# Fitting a minibinder to a loop and helix surface of chorismate mutase

The site on chorismate mutase from Limosilactobacillus fermentum posed a mixed chemical problem. A loop offered nonpolar side chains and exposed backbone, while the neighboring helices placed acidic and basic groups close together. A binder had to cover the greasy patches while accommodating charges of both signs.

Target sequence: MAELEQLRNQINQVDERLVALLKQRFEIVEAVARTKQASGAPVFDPTRERAVLKRVVDLVANEDYQPAVAQVFTTIMDQAKQLERKKLC

Starting minibinder, 63 residues long: SALEELLKRIEKSRKGTAELIDYYYELSRSGIISEEFFRRRVINTFKDHRESVREMIRAYLKQ

None of these binders was made or assayed, so all structures and binding effects are predictions. Each mutant carried one mutation in the binder and was compared with the reference, meaning the best design up to that point.

## The margins of the interface

Glu11 to Arg reversed a charge on the binder's first helix, where the glutamate had no lasting contact with the target. The mutation was predicted to impair binding. The mutant could not be placed reliably on the target, and no lost contact at this position explained why.

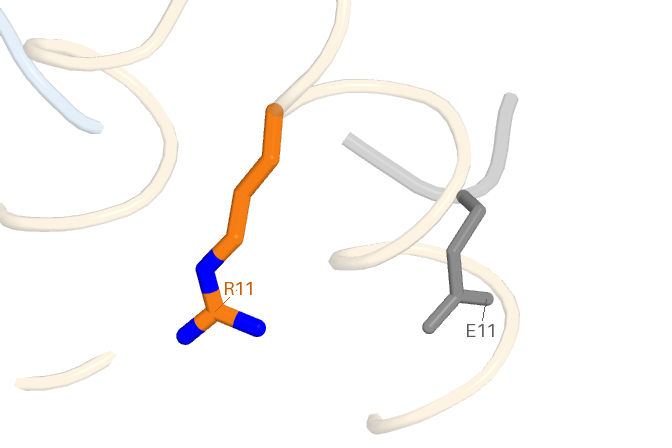
Glu11 to Arg overlaid on the reference pose, with the old side chain gray and the new one orange; target residues, blue in close-ups, are too distant to appear here. The close-ups each come from a single predicted structure, whose polar contacts are dashed; only those that persist from model to model count as bonds in the text.

On the second helix, Glu51 to Gln neutralized a side chain that only grazed the target's Arg85. This was predicted to be harmless, but brought no gain and was not kept. The glutamine lay more fully against Arg85, so closer packing may have offset a weaker charge attraction.

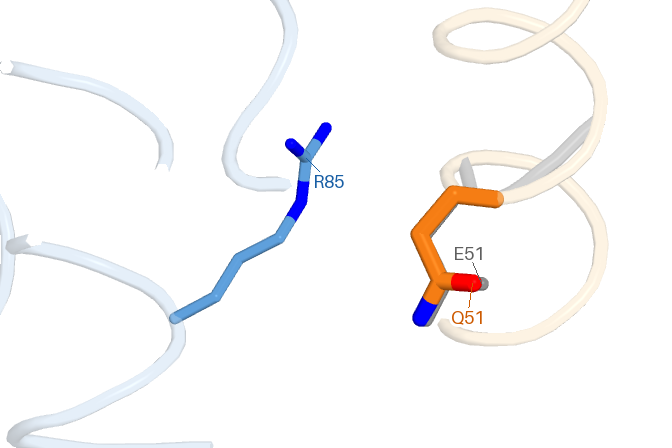
Glu51 to Gln beside the target's Arg85.

## Aromatic side chains against the target's helices

Tyr23 to Trp enlarged a ring on the first helix that rested against the target's Arg50, Leu53 and Lys54. The calculation strongly disfavored it. No dependable binding arrangement emerged, perhaps because the broader indole did not fit the surface formed by the leucine and the long stems of the basic residues.

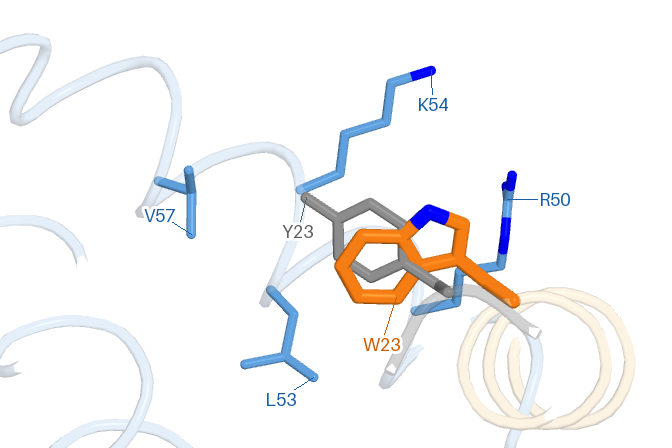
Tyr23 to Trp overlaid on the reference pose, with target residues Arg50, Leu53, Lys54 and Val57.

Phe37 to Gln put an amide on the second helix, replacing a ring that covered the target's Gln71 and Thr74. Predicted binding was essentially unchanged, and the reference kept its phenylalanine. The glutamine formed a hydrogen bond with Gln71, which in this background may have made up for the lost packing.

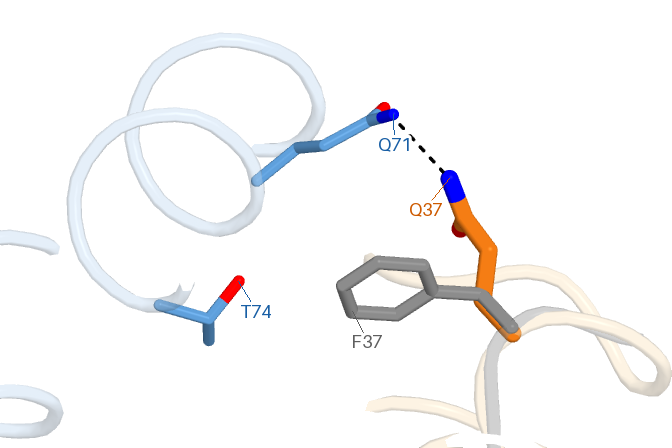
Phe37 to Gln with the target's Gln71 and Thr74.

Tyr23 to Val set a short, branched side chain where the ring had met the target's Arg50, Leu53 and Lys54. It was predicted to destabilize the complex severely. The binder's placement became uncertain. Valine probably could not span the same surface, and it is also a relatively poor helix former.

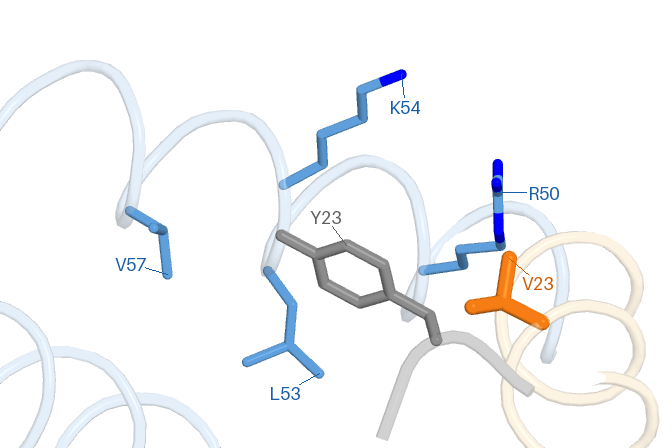
Tyr23 to Val overlaid on the reference pose, near target residues Arg50, Leu53, Lys54 and Val57.

Tyr23 to Phe removed only the hydroxyl from the ring lying on those same target residues. The mutation was predicted to be very harmful, and it left no trustworthy pose. With larger, smaller and nearly identical replacements all disfavored, the position appeared to need both tyrosine's shape and its polar tip. The modelled contacts showed no hydrogen bond for that hydroxyl, however, so its role remained unexplained.

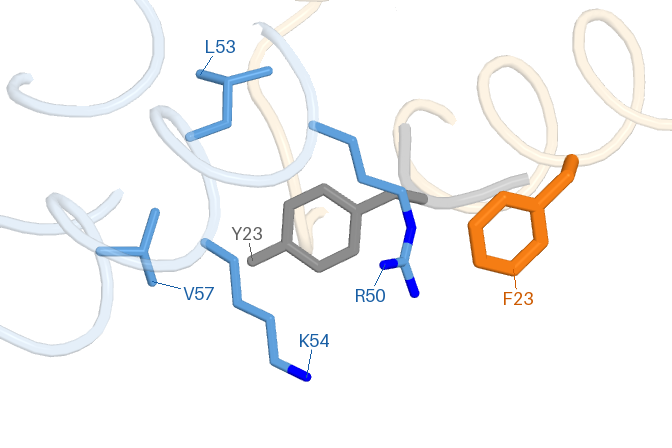
Tyr23 to Phe overlaid on the reference pose, alongside target residues Arg50, Leu53, Lys54 and Val57.

## Along the target's loop

Ser13 to Asn lengthened a polar residue on the first helix that just brushed the target's Pro46. It was predicted to improve binding, and the mutant became the reference. The asparagine settled against Pro46 and hydrogen-bonded to the backbone of the target's Phe44. Loops often leave backbone groups free for a partner, and the amide's extra reach probably brought this one within range.

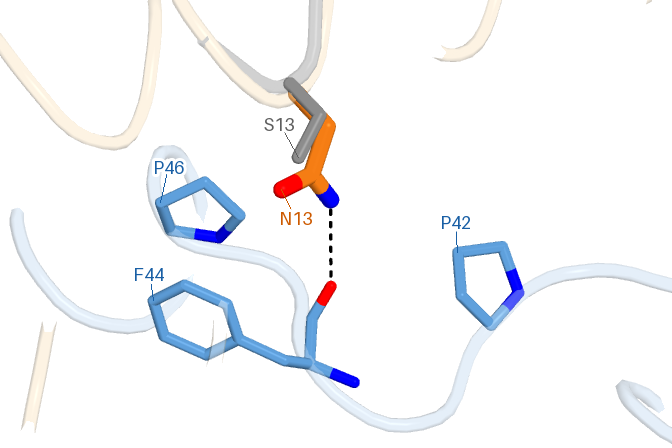
Ser13 to Asn with target residues Pro42, Phe44 and Pro46.

Ser52 to Ala took the hydroxyl off a second-helix residue that sat against the target's Pro42. The calculation was indifferent, so serine stayed. Alanine preserved the proline contact, suggesting that this contact did not depend on the hydroxyl.

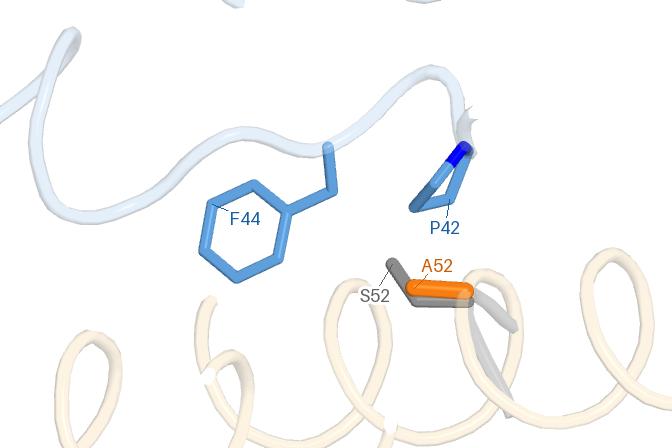
Ser52 to Ala beside the target's Pro42 and Phe44.

## The binding face of the second helix

Phe37 to Thr shortened the side chain that spanned the target's Gln71 and Thr74. The change was predicted to be harmful. Threonine made only glancing contact with Gln71 and none with Thr74, so it apparently gave up the ring's packing without supplying a hydrogen bond in return.

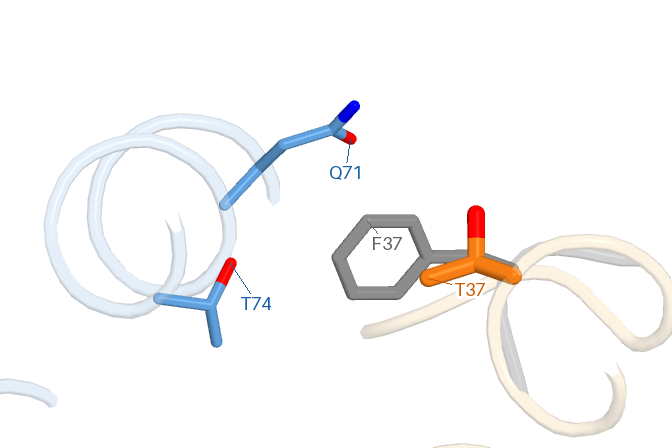
Phe37 to Thr facing the target's Gln71 and Thr74.

Asp48 to Trp altered a residue in mixed surroundings. The aspartate touched the target's Phe44 and formed salt bridges with its Lys81 and Arg85, but also lay near its acidic Glu49 and Asp78. The calculation disfavored the mutation. Tryptophan lay against target residues Phe44, Lys81, Gln82 and Arg85, and the binder's Arg41 gained contact with the target's Thr74. However, the aspartate's salt bridges vanished, as did the one from binder Glu55 to Arg85. Charge pairing seemed to be worth more here than added surface.

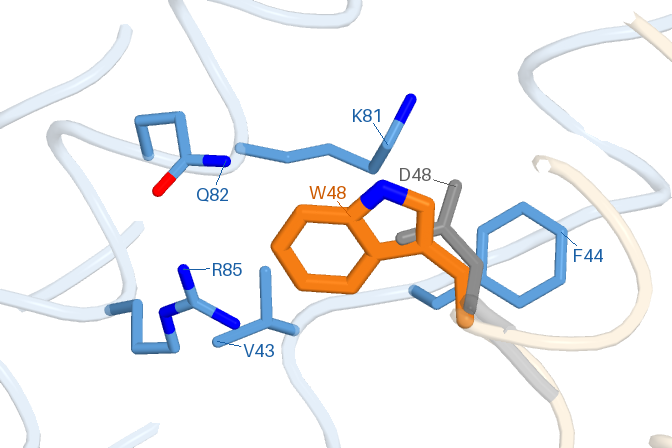
Asp48 to Trp among target residues Val43, Phe44, Lys81, Gln82 and Arg85.

Ser52 to Gln introduced a longer polar side chain where serine met the target's Pro42. It was predicted to impair binding greatly. The glutamine touched the target's Pro42 and Phe44 and hydrogen-bonded to the backbone of Val43 and Phe44, but the binder paid elsewhere. Its Arg9 lost a hydrogen bond to the target's Gly40 backbone, its Thr45 left Phe44, and its Asp48 lost the salt bridge to the target's Arg85. Making room for glutamine probably shifted the binder, which shows why new local contacts must be weighed against the whole interface.

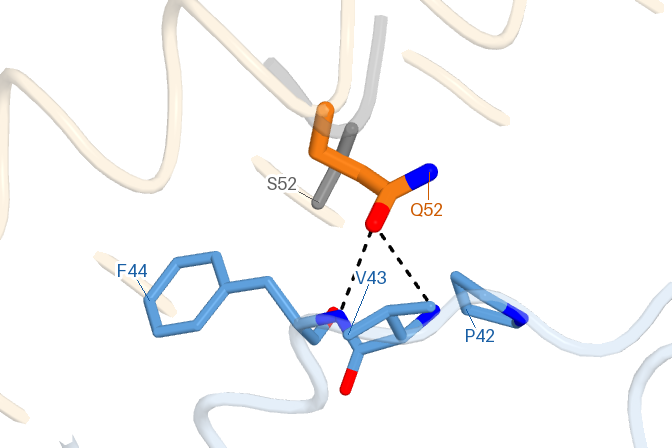
Ser52 to Gln with the target's Pro42, Val43 and Phe44.

Glu55 to Gln removed the charge from a residue that touched the target's Val43, hydrogen-bonded to its backbone and paired with the target's Arg85. This was predicted to destabilize the complex. Glutamine kept the backbone bond and leaned on the target's Pro42, leaving the missing salt bridge as the likeliest cause.

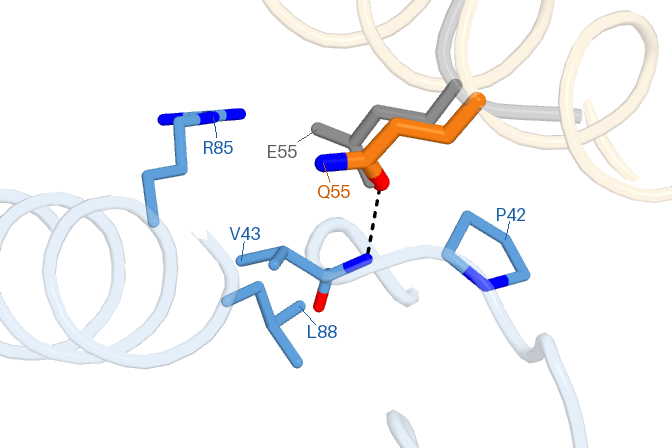
Glu55 to Gln with target residues Pro42, Val43, Arg85 and Leu88.

Phe37 to Gln came up again, now with Asn13 in the binder and the ring still covering the target's Gln71 and Thr74. This time the calculation disfavored it. The hydrogen bond to Gln71 formed as before, so the contacts did not explain the different result. At best, that bond seemed to be an even trade for the ring.

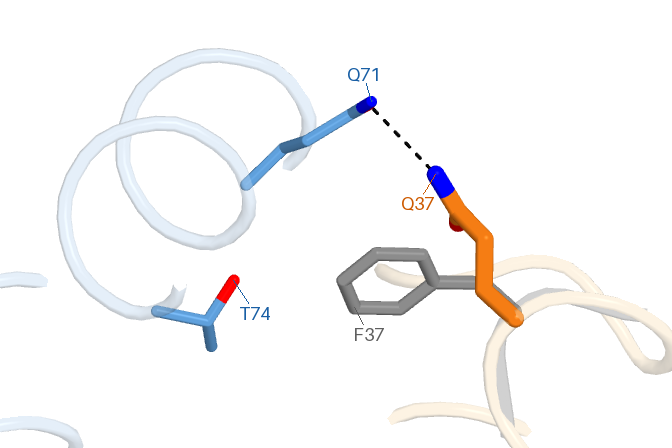
Phe37 to Gln, shown with target residues Gln71 and Thr74.

Met56 to Ile exchanged a flexible nonpolar side chain on the target's Pro42 for a branched one. The swap was predicted to be harmless, without any benefit, and methionine remained. Isoleucine also reached Pro42, so either shape apparently gave adequate cover.

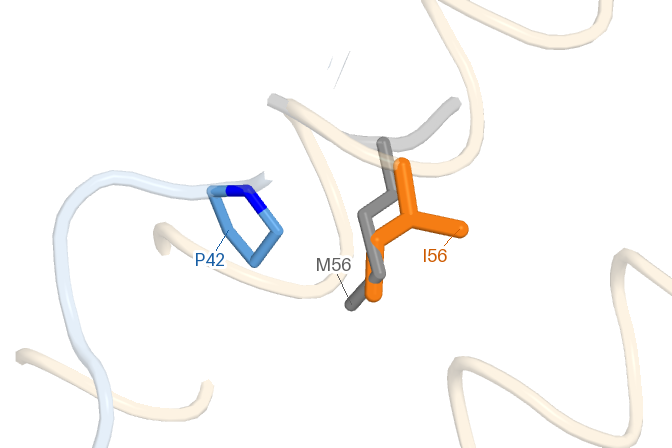
Met56 to Ile next to the target's Pro42.

## In and around the second helix

Phe46 to Lys placed a charge where the binder's phenylalanine had no persistent contact with the target. The mutation was predicted to be helpful and joined Asn13 in the reference. Lysine made no regular contact either, so the interface offered no direct explanation. An effect on the binder's own structure or overall charge was possible.

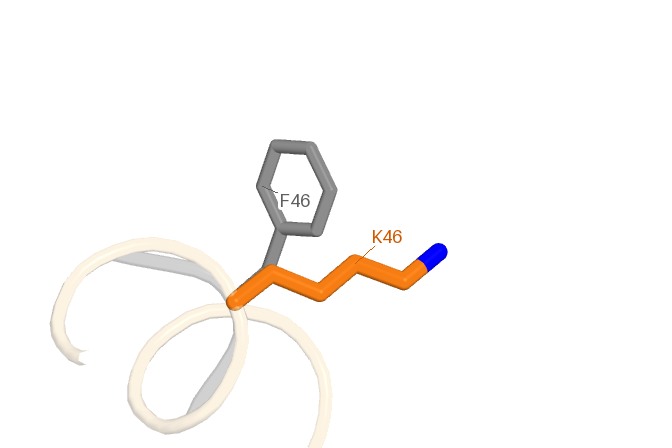
Phe46 to Lys, with no target residue near enough to be drawn.

Ser52 to Ala was then applied to the binder carrying Asn13 and Lys46, in which serine still rested on the target's Pro42. Here it was predicted to stabilize the complex, and it was carried forward. Alanine held the proline contact, and the binder's Glu55 now touched Pro42 as well. A small, helix-favoring residue may have let this segment sit more snugly, although the earlier neutral result indicated that the benefit depended on the rest of the sequence.

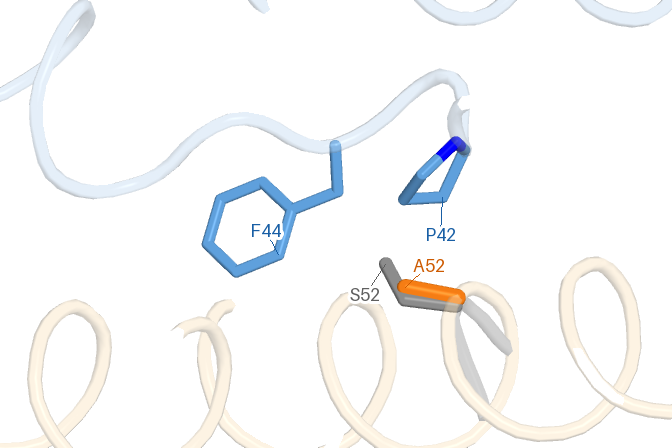
Ser52 to Ala, shown with target residues Pro42 and Phe44.

Ile32 to Phe added an aromatic ring to the loop between the binder's helices, where isoleucine contacted the target's Gln66. The calculation disfavored it heavily, and the mutant had no well-defined position on the target. The longer, rigid ring may have crowded this edge or distorted the binder's loop.

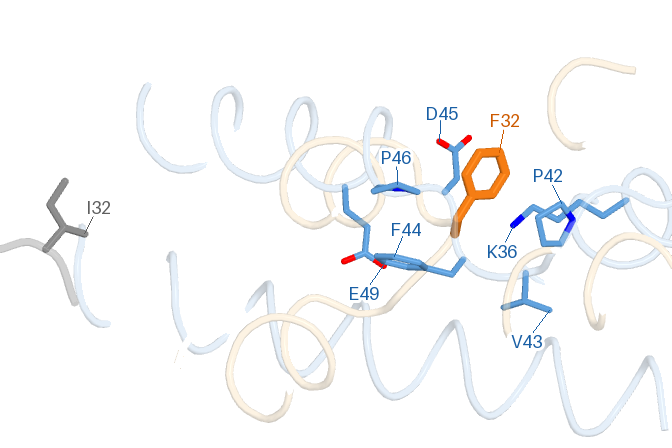
Ile32 to Phe overlaid on the reference pose, with target residues including Lys36, Pro42, Phe44, Pro46 and Glu49.

Arg41 to Met removed a charge that paired with the target's Asp78 but also sat near its like-charged Lys81. Binding was predicted to be badly impaired. Methionine reached the target's Thr74, while the binder's Tyr24 lost that contact and its Ala52 and Glu55 came away from the target's Pro42. The salt bridge probably helped to align the whole binder, outweighing any repulsion from the lysine.

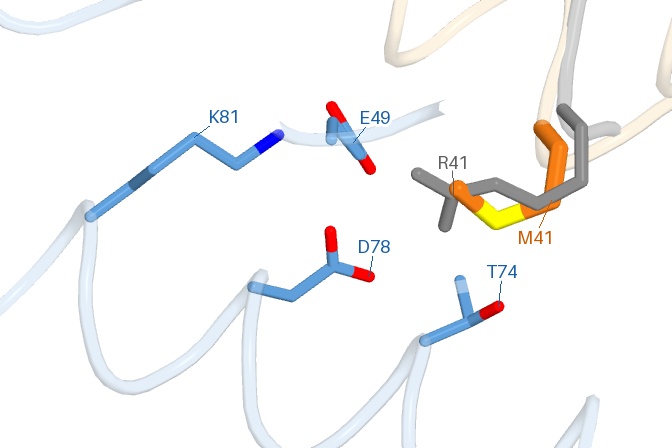
Arg41 to Met among target residues Glu49, Thr74, Asp78 and Lys81.

Ala52 to Tyr put a large ring in place of the methyl group resting on the target's Pro42. It was predicted to be highly harmful. Tyrosine still touched Pro42, but binder Thr45 parted from target Phe44, and binder Glu55 no longer nestled against target Val43. As with glutamine at this position, the added bulk seemed to disturb the helix's fit against the loop.

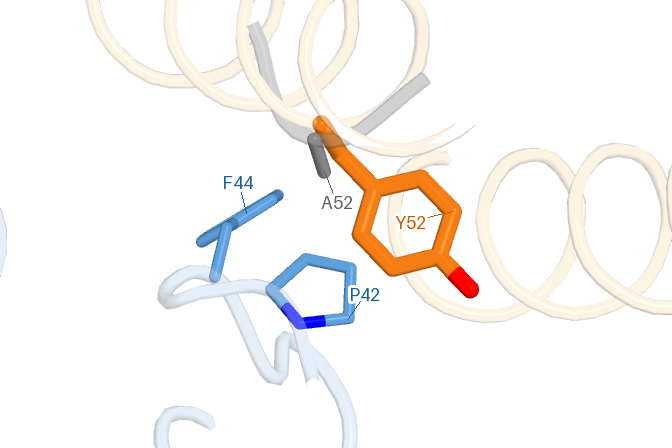
Ala52 to Tyr beside the target's Pro42 and Phe44.

## The interface as a whole

The best design combined Ser13 to Asn, Phe46 to Lys and Ser52 to Ala. The calculation favored it strongly over the start and modelled its interface with confidence.

Final sequence: SALEELLKRIEKNRKGTAELIDYYYELSRSGIISEEFFRRRVINTKKDHREAVREMIRAYLKQ

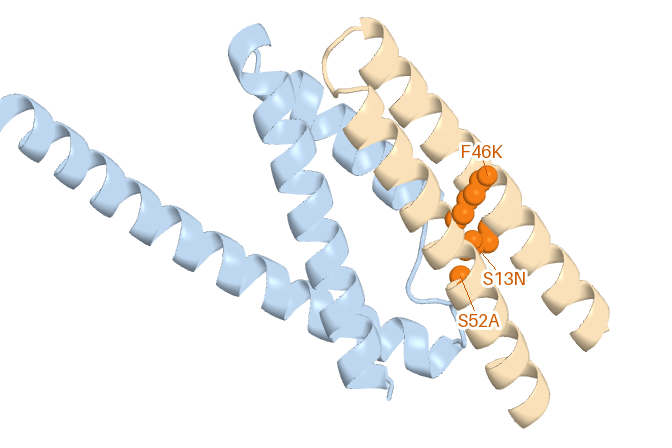
The final complex, with the target pale blue, the binder pale orange and the side chains that differ from the start as orange spheres.

Along the target's loop, the predictions favored polar side chains that reached the backbone, with binder Asn13 bonding to target Phe44 and binder Glu55 to target Val43. Against the target's Pro42, they favored a small residue at binder position 52, preferably alanine in the final background, and accepted methionine or isoleucine at 56.

On the target's helices, they favored tyrosine specifically at binder position 23, isoleucine over phenylalanine at 32, and phenylalanine at 37. The binder's Leu20, Tyr24 and Thr45 also supplied packing across the site, but were never varied. The charged patch called for complementary partners: binder Arg41 for target Asp78, binder Asp48 for target Lys81 and Arg85, and binder Glu55 for that same arginine. Away from direct contact, lysine was preferred to phenylalanine at binder position 46, and glutamate to arginine at 11.

The main changes to avoid, according to the predictions, were replacing the binder's Tyr23, adding bulk at its positions 32 or 52, and trading its salt bridges for neutral contacts.